# Mutating a minibinder against a DUF1801 domain-containing protein

The target is a DUF1801 domain-containing protein from Stenotrophomonas.

Target sequence: MTAPVDFTAKCFGANLRLTRDSDSSWRISLYTFVGKNKTLRNIAFACTHPGKVPRVVPPDADADTPAALWLGSAAFDLPDTLAPKIQAFLAEHAKGGAA

Starting binder, the initial template: SFEEMQAIHIQIVLNFFKSGGKEPSADEVREEPLSRLREGREKLSDAEYEQLQAQAENIREVLKEWKADQ

Predicted complex (target, then binder):
């Protein structure tokens, strides 16, 4: 059994998790820790449609646009330093979704 | 659409944390996921709307709790 497809990192002060939600779709979750015991709280998530892989768009300083993660027709901003890490992770693990 | 609303909710949360919970500190930011959801209601199925409404309410609750911790 291989390890699950799972990436975590800080994203603008929140915690981002990127996993394969099923054989054919991807899940992006934001979470944080609250309270005295620093209990993990999921905040929000988004999923790709089946068969779609998130796509990283690099930052463009000339257009003053930040890096972004696209979920098909919609996107959200990424820190410029996180974008290449997510791109490398997706390139390694997303072979079936990009067909 | 559902996909667009999910991305909007993610972006709102990221904006909150990018400012360290300071901008905007008013309830308006924590309410934005609900207000954007109401604006887009007609393009969503009832199931999609219920899921996004629960998420919007969860965003409000968690960000409020996080802010109080600061």
């Amino acid at each position: 059994m291989t390890a699950p497809v799972d990436f975590t990192a800080k994203c603008f002060g929140a915690n981002l998790r990127l996993t394969r939600d099923s054989d054919s779709s991807w899940r992006i979750s934001l979470y944080t820790f609250v309270g005295k015991n620093k209990t993990l709280r999921n905040i929000a998530f988004a999923c790709t449609h089946p068969g779609k892989v998130p796509r990283v768009v690099p930052p463009d300083a000339d257009a003053d646009t930040p890096a972004a993660l696209w979920l098909g027709s919609a996107a959200f901003d990424l820190p410029d330093t996180l974008a290449p890490k997510i791109q490398a992770f997706l390139a390694e693990h997303a072979k079936g979704g990009a067909a | 659409s559902f996909e667009e609303m999910q991305a909007i909710h993610i972006q709102i949360v990221l904006n909150f944390f990018k400012s360290g919970g300071k901008e905007p500190s008013a309830d308006e930011v924590r309410e934005e996921p609900l207000s954007r959801l109401r604006e887009g209601r007609e393009k969503l199925s009832d199931a999609e709307y219920e899921q996004l409404q629960a998420q919007a309410e969860n965003i409000r609750e968690v960000l409020k709790e996080w802010k109080a911790d600061q």

All structures and binding outcomes here are computational predictions rather than measurements.

## E3R/L14M

From what the model says, E3R/L14M likely has little effect on binding, and the template stays. In binder helix 1, Glu3 contacts target Leu71 and Gly72 and hydrogen-bonds to Ser73; arginine lies against target Cys47 and His49 instead. Binder Met14 keeps leucine's contacts with target Cys11, Phe12, Leu30 and Phe76, suggesting that this hydrophobic patch accepts another flexible nonpolar side chain.

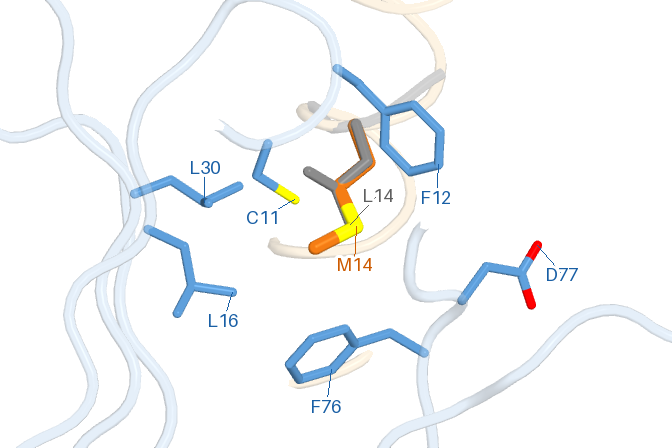
L14M, with the old side chain gray, the new one orange, and target residues including Cys11, Phe12, Leu30 and Phe76 blue. Throughout, dashed lines are the polar contacts of just the one model drawn; the text counts only contacts that most of the models share.

## Q11W/V62Q

Q11W/V62Q is worth a look, because it is predicted to impair binding. Binder Gln11 rests on target Phe76 and Asp77 and hydrogen-bonds to the latter's backbone, whereas tryptophan only grazes Phe76. In helix 3, polar Gln62 loosens valine's packing against target Arg41 and Ile43. Either loss could be responsible, and neither mutation is kept.

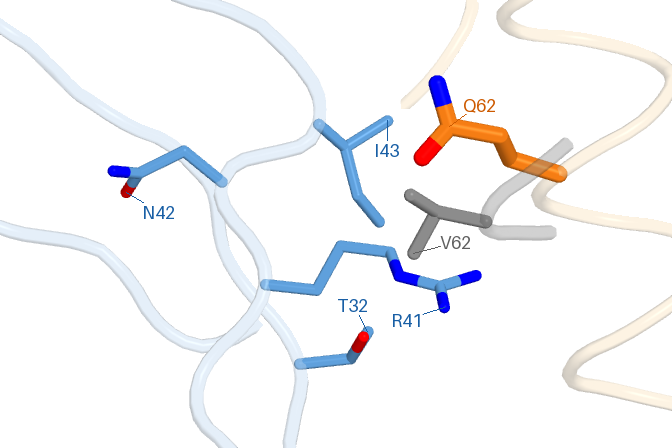
V62Q beside target Arg41, Asn42 and Ile43.

## Q55L/E65N

When it comes to Q55L/E65N, predicted binding gets worse, so the template stands. In binder helix 3, Leu55 still touches target Ala44 but cannot make glutamine's hydrogen bond to the Phe45 backbone. Binder Asn65 stays against target Val34 but, being uncharged, forfeits the salt bridge to Arg41. The lost polar interactions plausibly explain the decline.

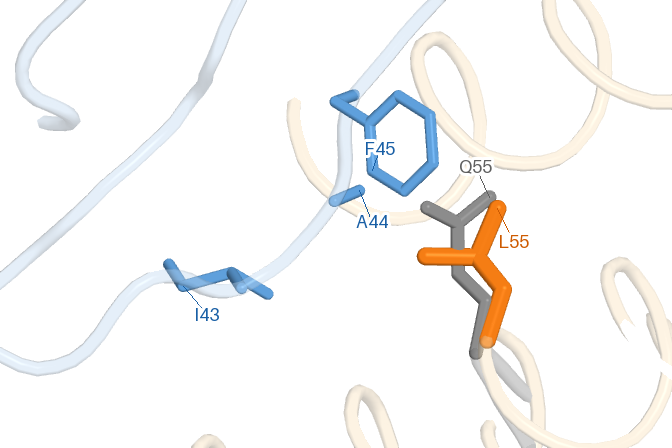
Q55L beside target Ile43, Ala44 and Phe45.

## E3Q/V13S

With E3Q/V13S in place, the binder is predicted to match the template, which is retained. Binder Gln3 still hydrogen-bonds to target Ser73 and adds bonds to the Cys47 and Leu71 backbones. Small, polar Ser13 hardly reaches target Leu30 and Ile43, where valine packs. A gain may offset a loss, or both may be minor.

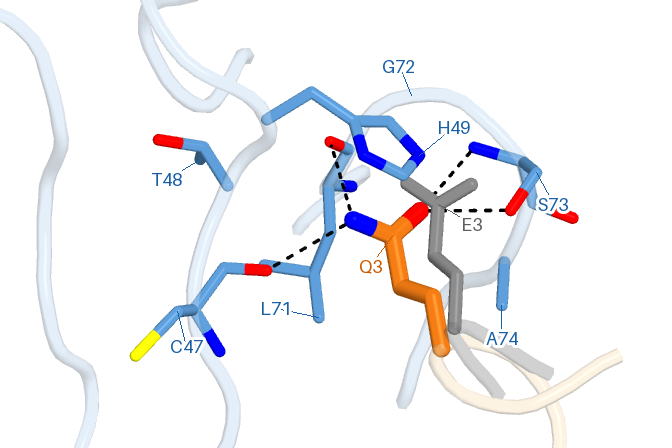
E3Q beside target Cys47, Leu71 and Ser73.

## Q6N/I10V

According to the model, Q6N/I10V likely leaves binding unchanged, and the pair is not adopted. Both mutations shorten helix 1 side chains while preserving their character. Binder Asn6 still meets target Ala46, and Val10 gives up target Ala44 but holds Leu30, Phe45 and Phe76, which appears to be enough hydrophobic contact.

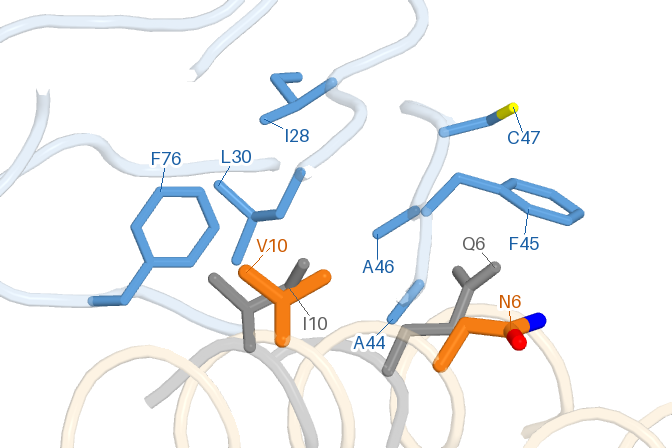
Q6N/I10V beside target Leu30, Phe45, Ala46 and Phe76.

## V13F/Q55Y

V13F/Q55Y merits attention because it greatly impairs predicted binding. In the template, binder Val13 sits against target Leu30 and Ile43, and binder Gln55 against target Ala44. Aromatic rings may be too bulky for these sites on the target's strands, but the design cannot be placed reliably, so its contacts are unknown. It is set aside.

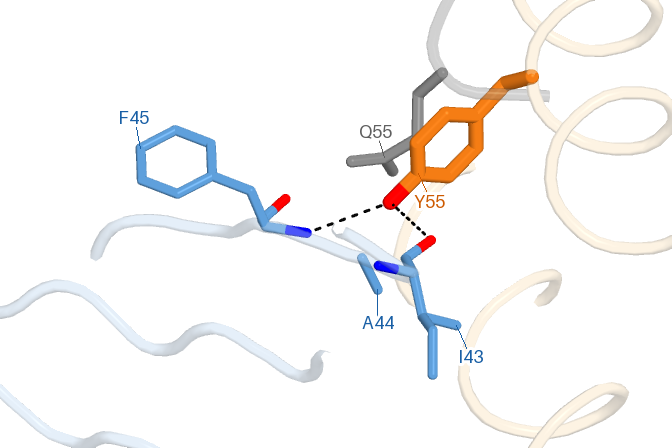
Q55Y beside target Ile43, Ala44 and Phe45.

## L63F/D69N

As for L63F/D69N, predicted binding stays about where it was, and the template is unchanged. In helix 3, Phe63 only brushes target Ile43, against which leucine packs. Binder Asn69 loses aspartate's hydrogen bond to the target Gly35 backbone but touches both Val34 and Gly35. Neither original interaction seems essential.

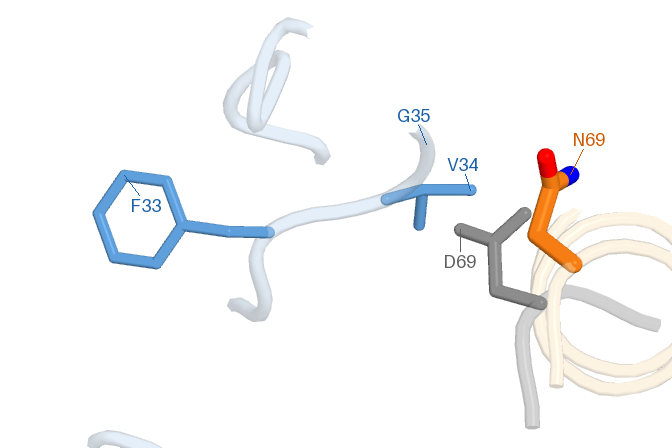
D69N beside target Phe33, Val34 and Gly35.

## E3A/G40A

Carrying E3A/G40A, the binder is expected to perform much like the template, so neither mutation goes forward. Binder Ala3 loses glutamate's hydrogen bonds and nearly all contact with target Leu71 to Ser73. Position 40, in helix 2, has no lasting target contact before or after. The glutamate's bonds may be worth little because water competes for them.

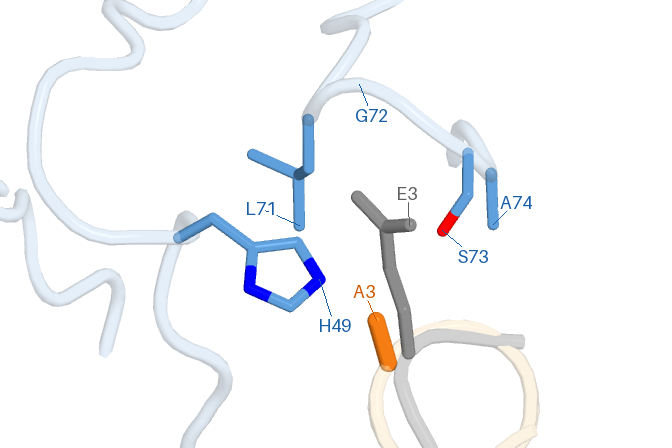
E3A beside target Leu71, Gly72 and Ser73.

## L14F/E65D

The model suggests that L14F/E65D has little effect on binding, and the template stays. Binder Phe14 covers the same hydrophobic target residues as leucine. The shorter Asp65 loses target Val34 but preserves the salt bridge to Arg41. Set beside the Asn65 design, this hints that charge matters more than packing here, though neither mutation is tested alone.

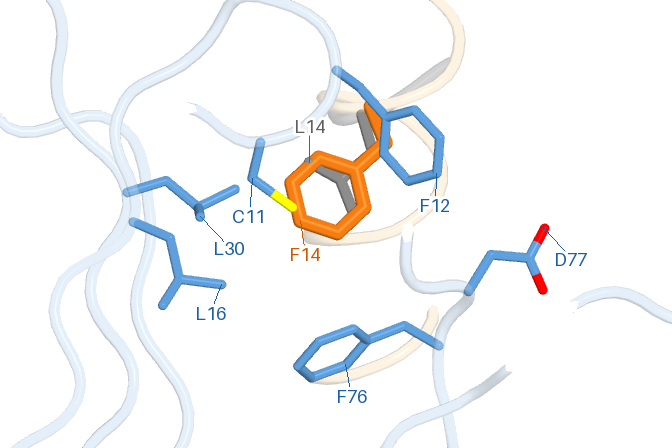
L14F beside target Cys11, Phe12, Leu30 and Phe76.

## E3M/R30Y

E3M/R30Y is worth a look, because it is predicted to improve binding, and this design becomes the template. Binder Met3 trades hydrogen bonds with target Ser73 for packing against Thr48, His49 and Leu71, which may bury more nonpolar surface. Binder Gln6 gains a hydrogen bond to the target Cys47 backbone, though that bond also appears in the neutral Arg3 and Ala3 designs. Position 30, in helix 2, makes no steady contact with either side chain, but could contribute indirectly.

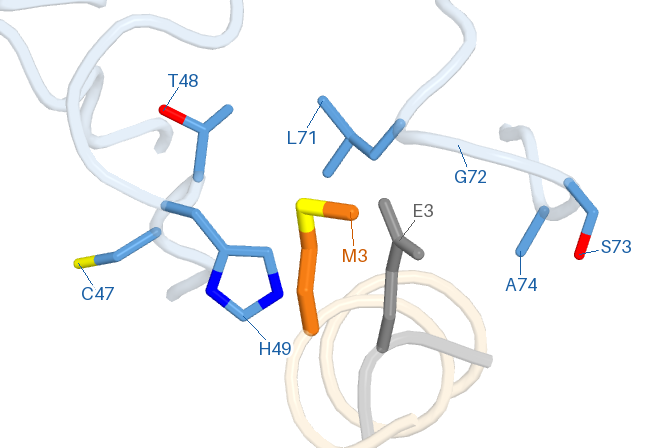
E3M beside target Thr48, His49, Leu71 and Ser73.

## M3E/Q51E

When it comes to M3E/Q51E, predicted binding holds roughly steady, and the template keeps Met3 and Gln51. The restored Glu3 exchanges methionine's packing for hydrogen bonds to target Gly72 and Ser73, while binder Glu51, in helix 3, just reaches target Phe45. Methionine alone may therefore not explain the preceding gain: Tyr30 may contribute, or Glu51 may compensate here.

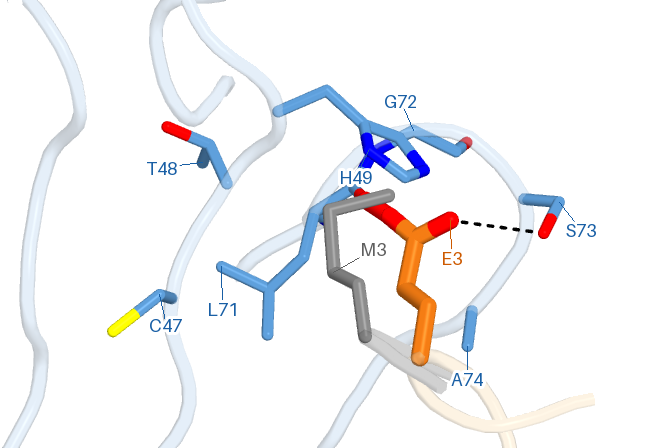
M3E beside target Thr48, His49, Gly72 and Ser73.

## I10V/F17S

With I10V/F17S in place, the binder is predicted to fall far below the template, and both mutations are dropped. Binder Phe17, in helix 1, spreads over target Gly13, Ala14, Thr32 and Ile43. Serine replaces that packing with hydrogen bonds to the target Phe12 and Ala14 backbones, and contacts at the binder's N-terminus rearrange. Since Val10 makes the same contacts as in the neutral Q6N/I10V design, loss of the ring is the likelier cause.

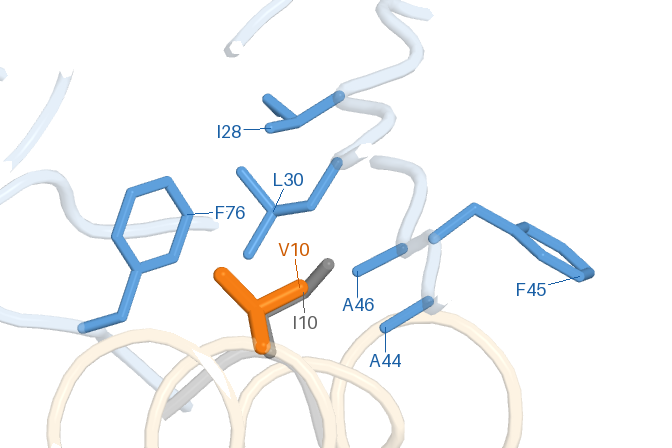
I10V beside target Leu30, Phe45 and Phe76.

## Q6Y/I10L

From what the model says, Q6Y/I10L likely makes little difference to binding, so the template stands. Binder Tyr6 adds packing against target Phe45 but loses the hydrogen bond to Cys47. Binder Leu10 retains isoleucine's partners and also reaches target Ile28 and Ala46. Position 10 seems to accept several aliphatic shapes.

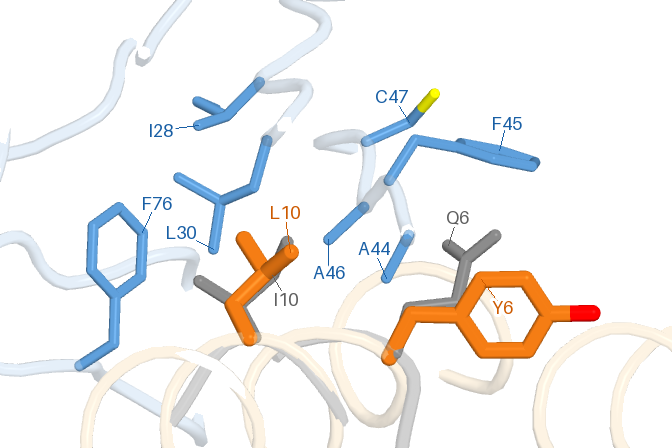
Q6Y/I10L beside target Ile28, Leu30, Phe45 and Ala46.

## F2M/P33S

F2M/P33S merits attention because it improves predicted binding, making this design the template. Neither binder position holds a steady target contact before or after. Elsewhere, binder Gln6 gains target Phe45, while binder Ile10 and Gln55 lose target Ala44, and Gln55 also loses its hydrogen bond. These contacts do not explain the gain. Replacing proline might relieve strain in helix 2, but the two mutations cannot be separated.

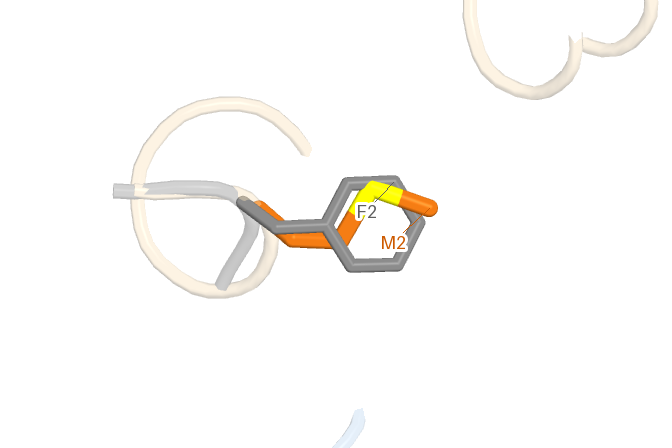
F2M, with no target residue close enough to be drawn.

## M3A/L14I

As for M3A/L14I, predicted binding gets worse, and the template is retained. Binder Ala3 gives up most of methionine's packing against target Cys47 to His49 and Leu71. Binder Ile14 keeps target Phe12 and Phe76 and gains Asp77, but loses Cys11 and Leu30. Branching near the backbone may fit this patch less well than leucine, methionine or phenylalanine does. Alanine's earlier tolerance at position 3 points toward Ile14, although there it replaces glutamate.

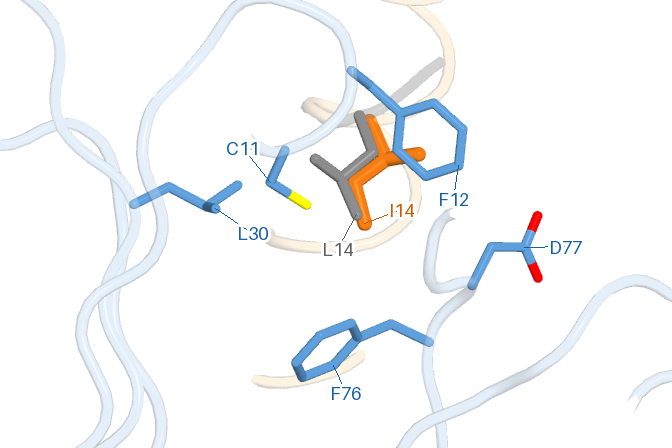
L14I beside target Cys11, Phe12, Leu30, Phe76 and Asp77.

## F17Y/N58Q

With F17Y/N58Q in place, the binder is predicted to underperform the template, and neither mutation is kept. Binder Tyr17 preserves contact with target Gly13, Ala14 and Ile43, though its hydroxyl may be costly to bury. In helix 3, Asn58 hydrogen-bonds to the backbones of target Asn42 and Ile43, while the longer glutamine bonds only to Asn42. Either change could account for the decline.

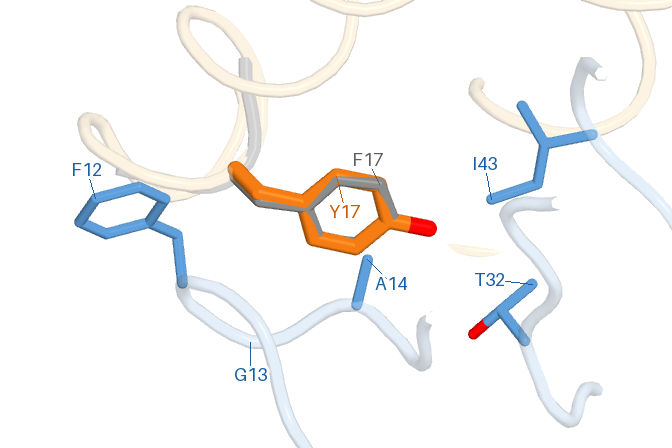
F17Y beside target Gly13, Ala14 and Ile43.

## What the target wants from a binder

The best design carries F2M/E3M/R30Y/P33S and is predicted to bind far better than the starting binder.

Final sequence: SMMEMQAIHIQIVLNFFKSGGKEPSADEVYEESLSRLREGREKLSDAEYEQLQAQAENIREVLKEWKADQ

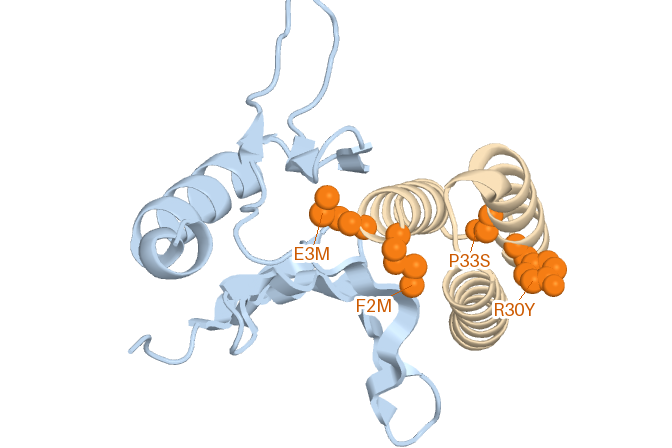
The final complex, with the target pale blue, the binder pale orange and the mutated side chains as orange spheres.

The predictions favor a hydrophobic face on binder helix 1: an aliphatic residue at 10 against target Leu30, Phe45 and Phe76; leucine, methionine or phenylalanine at 14 against target Cys11 and Phe12; and phenylalanine at 17 over target Gly13, Ala14 and Ile43. Around this face, they favor binder Gln11 and Asn58 for hydrogen bonds to the target backbone, valine at 62, and an acidic residue at 65 opposite target Arg41. Binder position 3 is permissive, and the retained Met2, Tyr30 and Ser33 suggest that residues outside the interface deserve attention too.

The predictions most strongly disfavor the designs with serine at 17 or with aromatic rings at both 13 and 55. Binder Trp11, Ile14, Tyr17, Leu55, Gln58, Gln62 and Asn65 also occur in designs with weaker predicted binding. Because every mutation is tested with a partner, each single-position preference remains an inference.